# Tuning a nanobody against a bacterial carbonic anhydrase

The starting design is a 125-residue nanobody modelled against carbonic anhydrase from Methylobacterium symbioticum. Every structure and binding outcome here is predicted, not measured.

Target: MGGLAGCLLCAGTRSFAAEEHHWSYAGATGPDHWGDGDPQALACRAGTEQSPIDIRTTTRASLPRLNLAWKPVAGDVVNNGHTIEVTTPGAGGMDVGGMHYDLVQVHFHAPSEHRIDGRAFPMEAHFVHRHGPSGALGVLGVFLAEGRPNLAFAQVMAAMPERSGGRAPLPAPLALEGLVPASRRYWSYEGSLTTPPCSEIVDWRVCVDPVEVAAADIARFTALYPMNARPIQQANRRFVLVSE

Starting nanobody: QVQLQESGGGLVQAGGSLRLSCAASGRKFSNYDMGWFRQAPGKEREFVAAISSFGGSTKYVDSVKGRFTISRDNSKNTVYLEMNSLKPEDTAVYYCGAMISLGSISDEVDQFFYWGQGTQVTVSS

Modelled complex:
Amino acid sequence: MGGLAGCLLCAGTRSFAAEEHHWSYAGATGPDHWGDGDPQALACRAGTEQSPIDIRTTTRASLPRLNLAWKPVAGDVVNNGHTIEVTTPGAGGMDVGGMHYDLVQVHFHAPSEHRIDGRAFPMEAHFVHRHGPSGALGVLGVFLAEGRPNLAFAQVMAAMPERSGGRAPLPAPLALEGLVPASRRYWSYEGSLTTPPCSEIVDWRVCVDPVEVAAADIARFTALYPMNARPIQQANRRFVLVSE
Amino acid sequence: QVQLQESGGGLVQAGGSLRLSCAASGRKFSNYDMGWFRQAPGKEREFVAAISSFGGSTKYVDSVKGRFTISRDNSKNTVYLEMNSLKPEDTAVYYCGAMISLGSISDEVDQFFYWGQGTQVTVSS
Repeated sequence: MGGLAGCLLCAGTRSFAAEEHHWSYAGATGPDHWGDGDPQALACRAGTEQSPIDIRTTTRASLPRLNLAWKPVAGDVVNNGHTIEVTTPGAGGMDVGGMHYDLVQVHFHAPSEHRIDGRAFPMEAHFVHRHGPSGALGVLGVFLAEGRPNLAFAQVMAAMPERSGGRAPLPAPLALEGLVPASRRYWSYEGSLTTPPCSEIVDWRVCVDPVEVAAADIARFTALYPMNARPIQQANRRFVLVSE
Repeated sequence: QVQLQESGGGLVQAGGSLRLSCAASGRKFSNYDMGWFRQAPGKEREFVAAISSFGGSTKYVDSVKGRFTISRDNSKNTVYLEMNSLKPEDTAVYYCGAMISLGSISDEVDQFFYWGQGTQVTVSS
């Protein structure tokens, strides 16, 4: 449709379904521009509870335990053009503070999106959950550090499609609990999705301890996504709580 | 909370057209990807089309590509399904669904949290 002669004909062929908006991590469609000119993504530019943040000053609190009740995942690994995502149909959820959150998907960023006193980890995993009745999101974040091989991460990296839009089944049920530290200590704060539309609907819980993964598996991810992390956002007046 | 109400269903001859509408109530329509699903008697609810809250991205099941068009008007909190070249196998109850946008459009029924009551589409031969 090359602009349909590039004039008033283009105006006569406007279709909401024919055009994709692209966002990315660099350049004219990168994070600095996610909120430009689109009312649906205004929070990306003007939100005051945005994520990720640099976790620096924290307040000790008596926080609920993270009770993970994930089932082995029989889903797909998807290259969605922005990250590698694991789908989690029927894979259970987590219970925190009397609320039940169903697991929706798991995806990855390199480098980590959250920082600790300015330091980033090689990667960060996001376990996205939803509270069915309210639609609120609970995202569990886990830092991935270079070290011992991790079976669960290795399985995802081995199965991931190299092309954007690709989808491949997991060859065997995936035990996601291997991607979470044995310690359930976490930082807790209210924040946002780290991608457009940057909605401020996320109860963030970030594990204090990292999980080790093999350097070769990090390299597999970064060969496809050398950098897919949103820059640090202002913490503003938010409290970041840490479990004792 | 998002409440959804479909309209525009009815009886149409094969080869005909219908336009379904789904009105959403709630202050955060822009936070939601919207989808159309359908359920024929004795079958499970199946994906038809979805449209992102941001970027205008769309996805269709193969059997409707080129015949159906999903669109949304955020100023009216409404999503549409333009259905052309209808076939008897398109007969179903059509449901509008909503899910929180997570940066990528989904065709998976389990990711849609809010549903309308459905509108019947019947295509006679």

Residues are numbered sequentially along each chain, not by an antibody scheme. In the binder's CDR2 loop, Phe54 nestles against the target's Trp23, Asp38, Ala41 and Pro196. CDR3 covers a broader area, from the target's hydrophobic Leu137 and Ile201 to its polar Asn80, and binder Glu108 forms a salt bridge with target Arg167. Each mutant is built on the best design so far, called the template.

## 1. Ser104 to Tyr, Ser106 to Asn, Asp110 to Glu

Binder Ser104 hydrogen-bonds to target Asn80, Ser106 has no steady partner, and Asp110's backbone bonds to target Arg130. The predicted verdict on this trio is a setback.

Tyr104 rests on target Asn80 and bonds to target Gln105, Asn106 grazes target Glu85, and Glu110 loses steady contact. That loss may matter, but this mutant cannot separate the three effects.

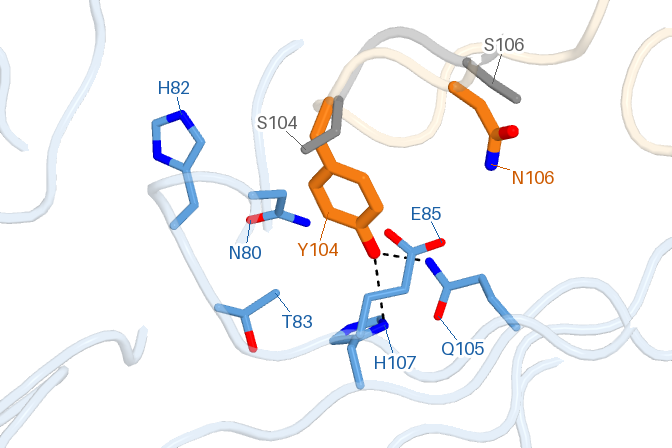
Ser104 to Tyr and Ser106 to Asn near target Asn80, Glu85 and Gln105, with old side chains gray, new ones orange and target residues blue. Dashes in these pictures mark polar contacts in a single prediction; the discussion ignores those that don't recur across predictions.

## 2. Gly56 to Ala

Gly56, in CDR2, only brushes target His21. The alanine mutant's predicted affinity falls sharply.

No reliable pose emerges. Since just a methyl group is added, the loop may need a backbone shape that only glycine adopts easily.

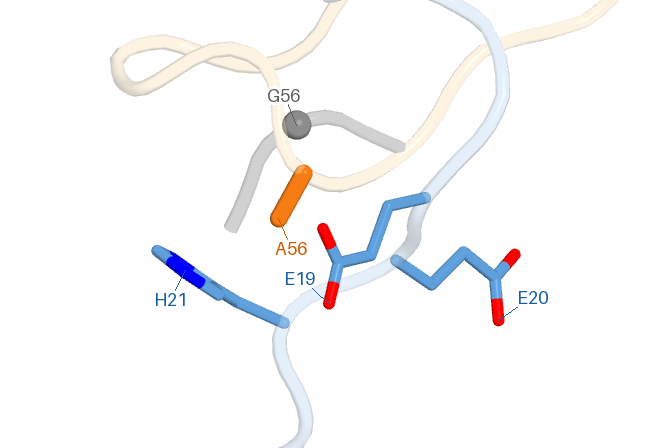
Gly56 to Ala, laid onto the template's pose, near target Glu19, Glu20 and His21.

## 3. Ser53 to Leu

Binder Ser53 lightly touches target Gln40 and Pro197. If leucine replaces it, binding is expected to weaken greatly.

The mutant cannot be placed with confidence. Perhaps there is too little room for leucine beside the binder's well-packed Phe54.

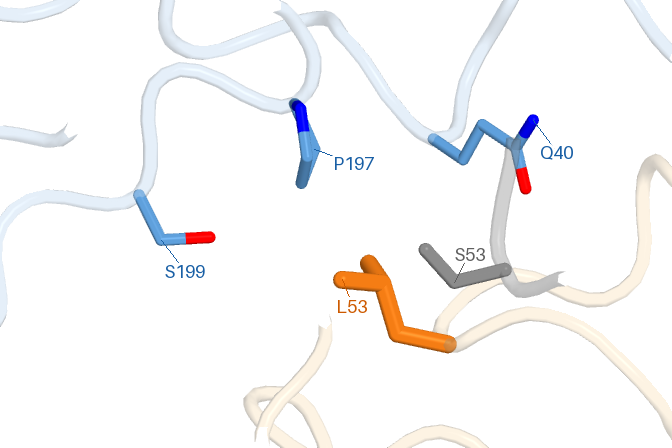
Ser53 to Leu near target Gln40, Pro197 and Ser199.

## 4. Gly103 to Leu

Gly103, in CDR3, skims target Trp23, His82, Thr195 and Pro196. The call for leucine: predicted binding is down.

Leu103 packs against target Trp23, His107 and Thr195, and binder Ser104 gains a hydrogen bond to target Glu85. However, Ser104 stops packing against target Asn80, and binder Glu108 loses its salt bridge to target Arg167, along with an unfavorable approach to target Asp76. Filling one space seems to displace the rest of the loop.

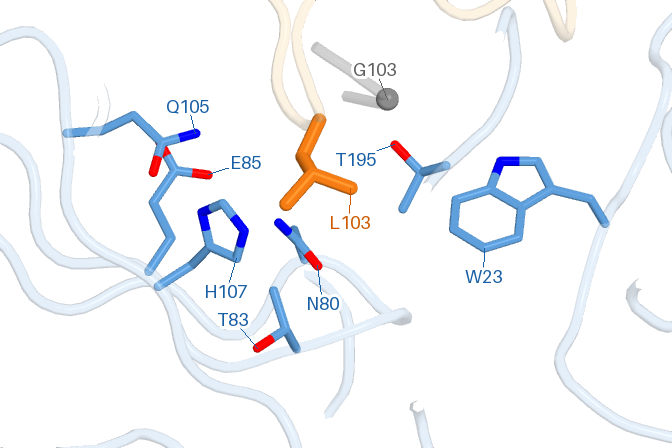
Gly103 to Leu near target Trp23, His107 and Thr195.

## 5. Ser101 to Ile

Binder Ser101 sits against target Pro197. In short, isoleucine is a large predicted setback.

There is no trustworthy pose to inspect. A hydrophobic partner for proline is chemically sensible, but a bulky, branched one may not fit.

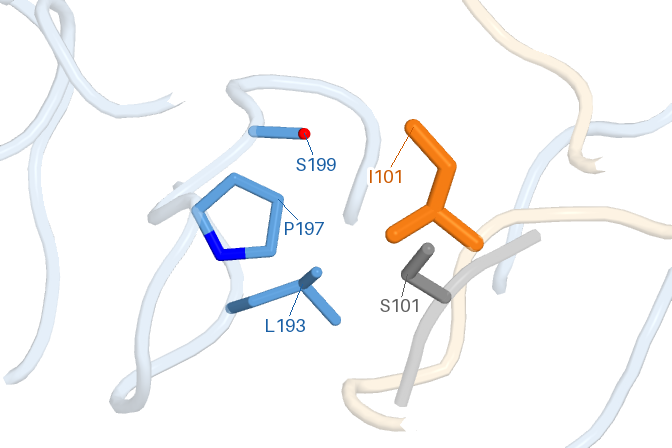
Ser101 to Ile near target Leu193, Pro197 and Ser199.

## 6. Ile100 to Val

Binder Ile100 lies against target Leu137 and Ile201. With valine, computed affinity decreases.

Val100 keeps both partners, so the contacts alone do not explain the drop. Being one carbon smaller, it probably covers this hydrophobic patch less fully.

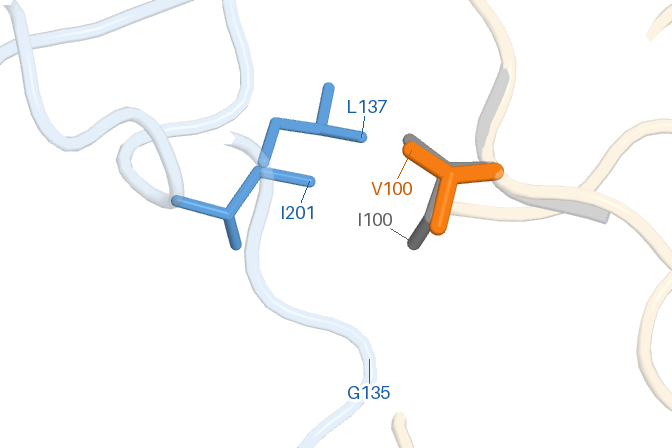
Ile100 to Val near target Gly135, Leu137 and Ile201.

## 7. Ser30 to Asp, Ile100 to Val, Ser101 to Leu

Ser30, in CDR1, touches target Gln40, while binder Ile100 and Ser101 cover target Leu137, Ile201 and Pro197. If all three mutations go in, binding is predicted to become far weaker.

The binder's placement is uncertain. Valine alone does less damage, so Asp30, Leu101 or both likely add to it. Crowding at 101 would echo the isoleucine result.

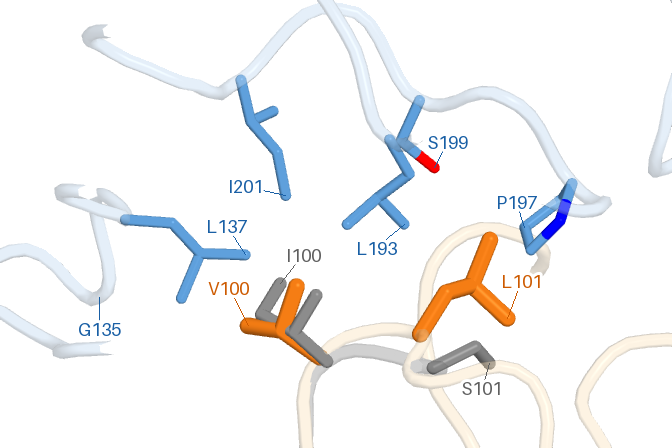
Ile100 to Val and Ser101 to Leu, laid onto the template's pose, near target Leu137, Pro197 and Ile201.

## 8. Phe113 to Pro

Phe113, late in CDR3, leans on target Arg130. For proline, the call is that modelled binding drops steeply.

No convincing complex results. Proline removes an aromatic face suited to arginine and also constrains the backbone, and either could be responsible.

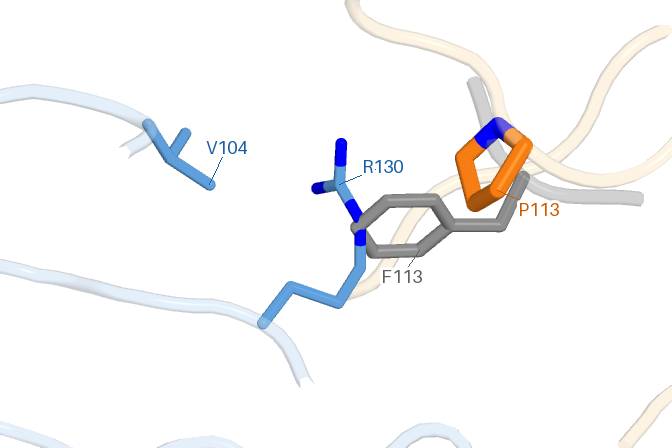
Phe113 to Pro near target Val104 and Arg130.

## 9. Ser101 to Asp

The template is still the starting design, with Ser101 against target Pro197. Aspartate here amounts to a major predicted setback.

The pose is unresolved. A plausible cause is the cost of burying a charge against a nonpolar ring.

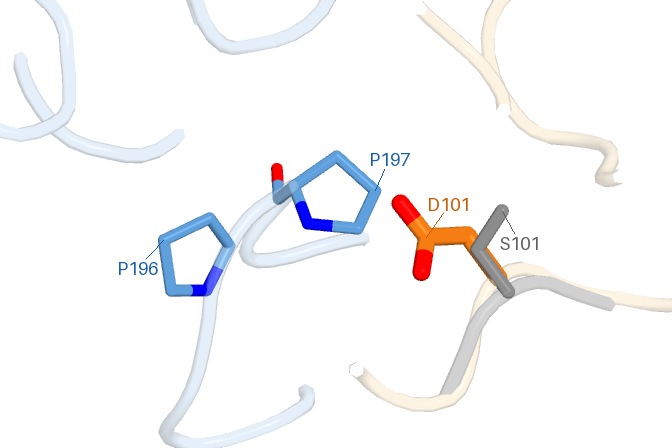
Ser101 to Asp, laid onto the template's pose, near target Pro196 and Pro197.

## 10. Ser104 to Tyr

Binder Ser104, which touches and hydrogen-bonds to target Asn80, now changes alone. The mutant's predicted affinity increases, and it becomes the template.

Tyr104 stays against target Asn80 and reaches target Gln105 with a hydrogen bond. Binder Gly103 gains a backbone bond to target Pro196. These gains apparently outweigh losing binder Asn31's bond to target Ser199 and binder Leu102's packing against target Val128. The first mutant's setback therefore likely comes from Asn106, Glu110 or both.

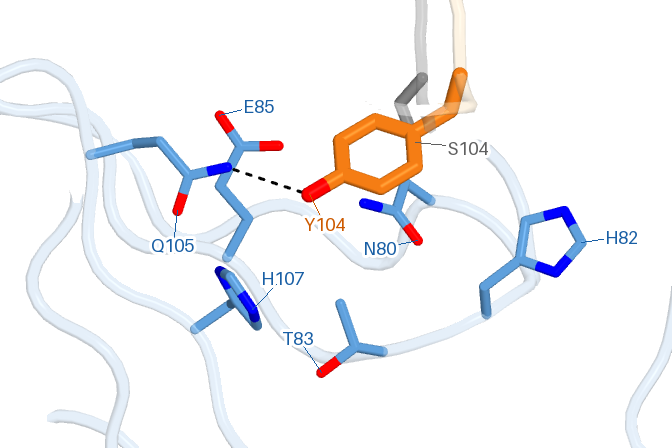
Ser104 to Tyr near target Asn80, Glu85 and Gln105.

## 11. Gly56 to Tyr, Ser57 to Asn, Leu102 to Val

In this template, Gly56 grazes target Glu20, Ser57 grazes target Glu20 and His22, and Leu102's backbone bonds to target Thr195. With these mutations introduced, binding is expected to weaken severely.

No dependable contacts can be read. Losing Gly56 is a reasonable suspect given the alanine result, though the other mutations may contribute.

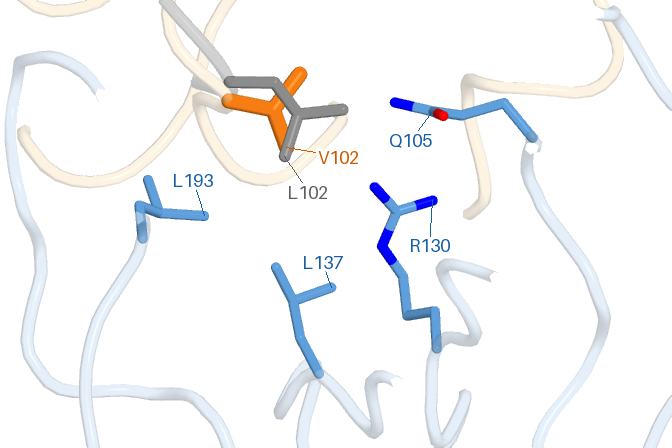
Leu102 to Val near target Gln105, Leu137 and Leu193.

## 12. Gly56 to Asn

Binder Gly56 makes only glancing contact with target Glu20. The call for asparagine: computed binding is far down.

Again the binder finds no clear placement. Even asparagine, which often tolerates glycine-like backbone angles, cannot substitute, suggesting tight limits on shape or space.

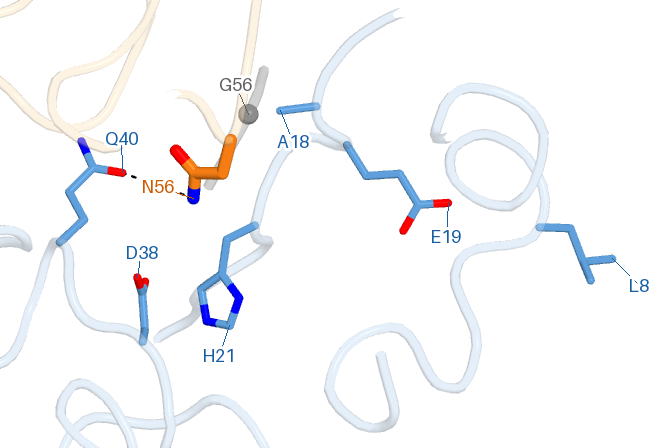
Gly56 to Asn near target Glu19, His21 and Asp38.

## 13. Gly55 to Leu

The neighboring Gly55 hydrogen-bonds through its backbone to target Asp38. The predicted verdict on leucine is an improvement, so it joins Tyr104 in the template.

Leu55 keeps that bond and adds packing against target His22. It probably helps by burying more surface without disturbing the backbone's hold.

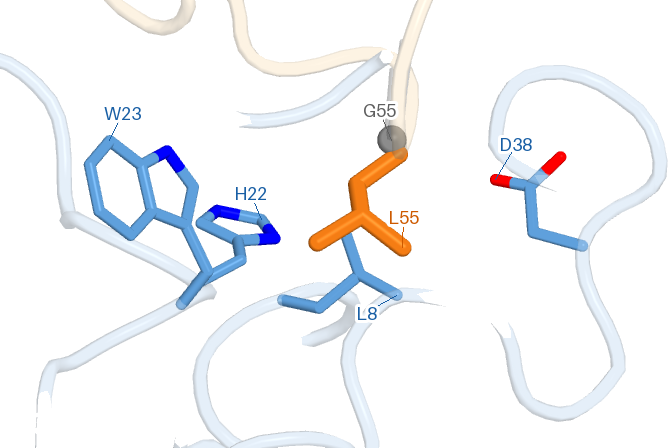
Gly55 to Leu near target His22, Trp23 and Asp38.

## 14. Ser57 to Asn, Ser101 to Pro, Tyr104 to Ser

Binder Ser57 brushes target Glu20, and Ser101 rests on target Pro197. Tyr104 packs against target Asn80 and Glu85 and bonds to target Gln105. The triple mutant's predicted affinity rises, and all three mutations are kept.

Asn57 packs against target His21 and bonds to its backbone. Pro101 stays on target Pro197, where its compact ring may steady the loop. The restored Ser104 bonds to target Asn80 and His82. Elsewhere, binder Tyr114 gains a bond to target Arg130, while binder Ser30 and Gly103 lose theirs to target Gln40 and Pro196. No single mutation can take the credit.

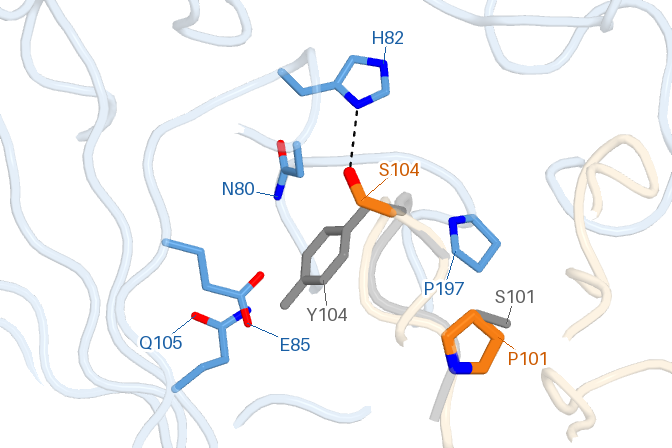
Tyr104 to Ser and Ser101 to Pro near target Asn80, His82 and Pro197.

## What this target wants

The last mutant is the best overall, with a confidently modelled interface and far better predicted binding than the start. Its net changes are Gly55 to Leu, Ser57 to Asn and Ser101 to Pro.

Final nanobody: QVQLQESGGGLVQAGGSLRLSCAASGRKFSNYDMGWFRQAPGKEREFVAAISSFLGNTKYVDSVKGRFTISRDNSKNTVYLEMNSLKPEDTAVYYCGAMIPLGSISDEVDQFFYWGQGTQVTVSS

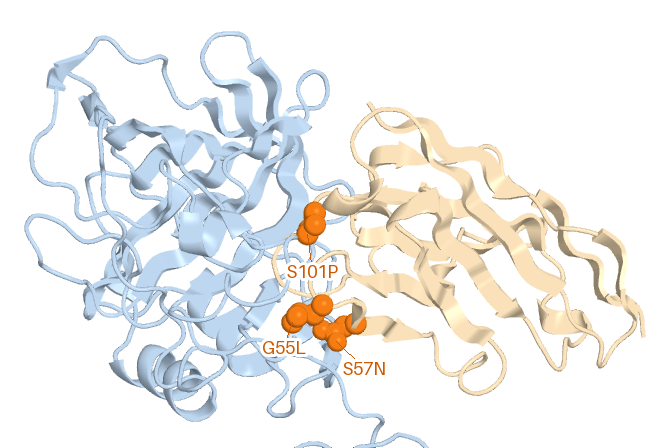
The final complex, with the target pale blue, the binder pale orange and side chains that differ from the start as orange spheres.

In CDR2, the predictions favor covering the target's His21 to Trp23 stretch. The best design does so with aromatic Phe54, hydrophobic Leu55 and hydrogen-bonding Asn57, while keeping small Ser53 and Gly56.

In CDR3, they favor isoleucine over valine at 100, a compact, uncharged residue at 101 and glycine at 103. Binder position 104 suits a hydrogen-bonding side chain: tyrosine is preferred as a lone change, although the best design carries serine. Further along, acidic Asp107 and Glu108 pair with target Arg167, and aromatic Phe113 and Tyr114 engage target Arg130.

The predictions argue against replacing binder Gly56, putting leucine at 53 or 103, placing bulky or acidic side chains at 101, or trading Phe113 for proline. Added bulk seems to pay where it reaches new target surface without crowding the loops.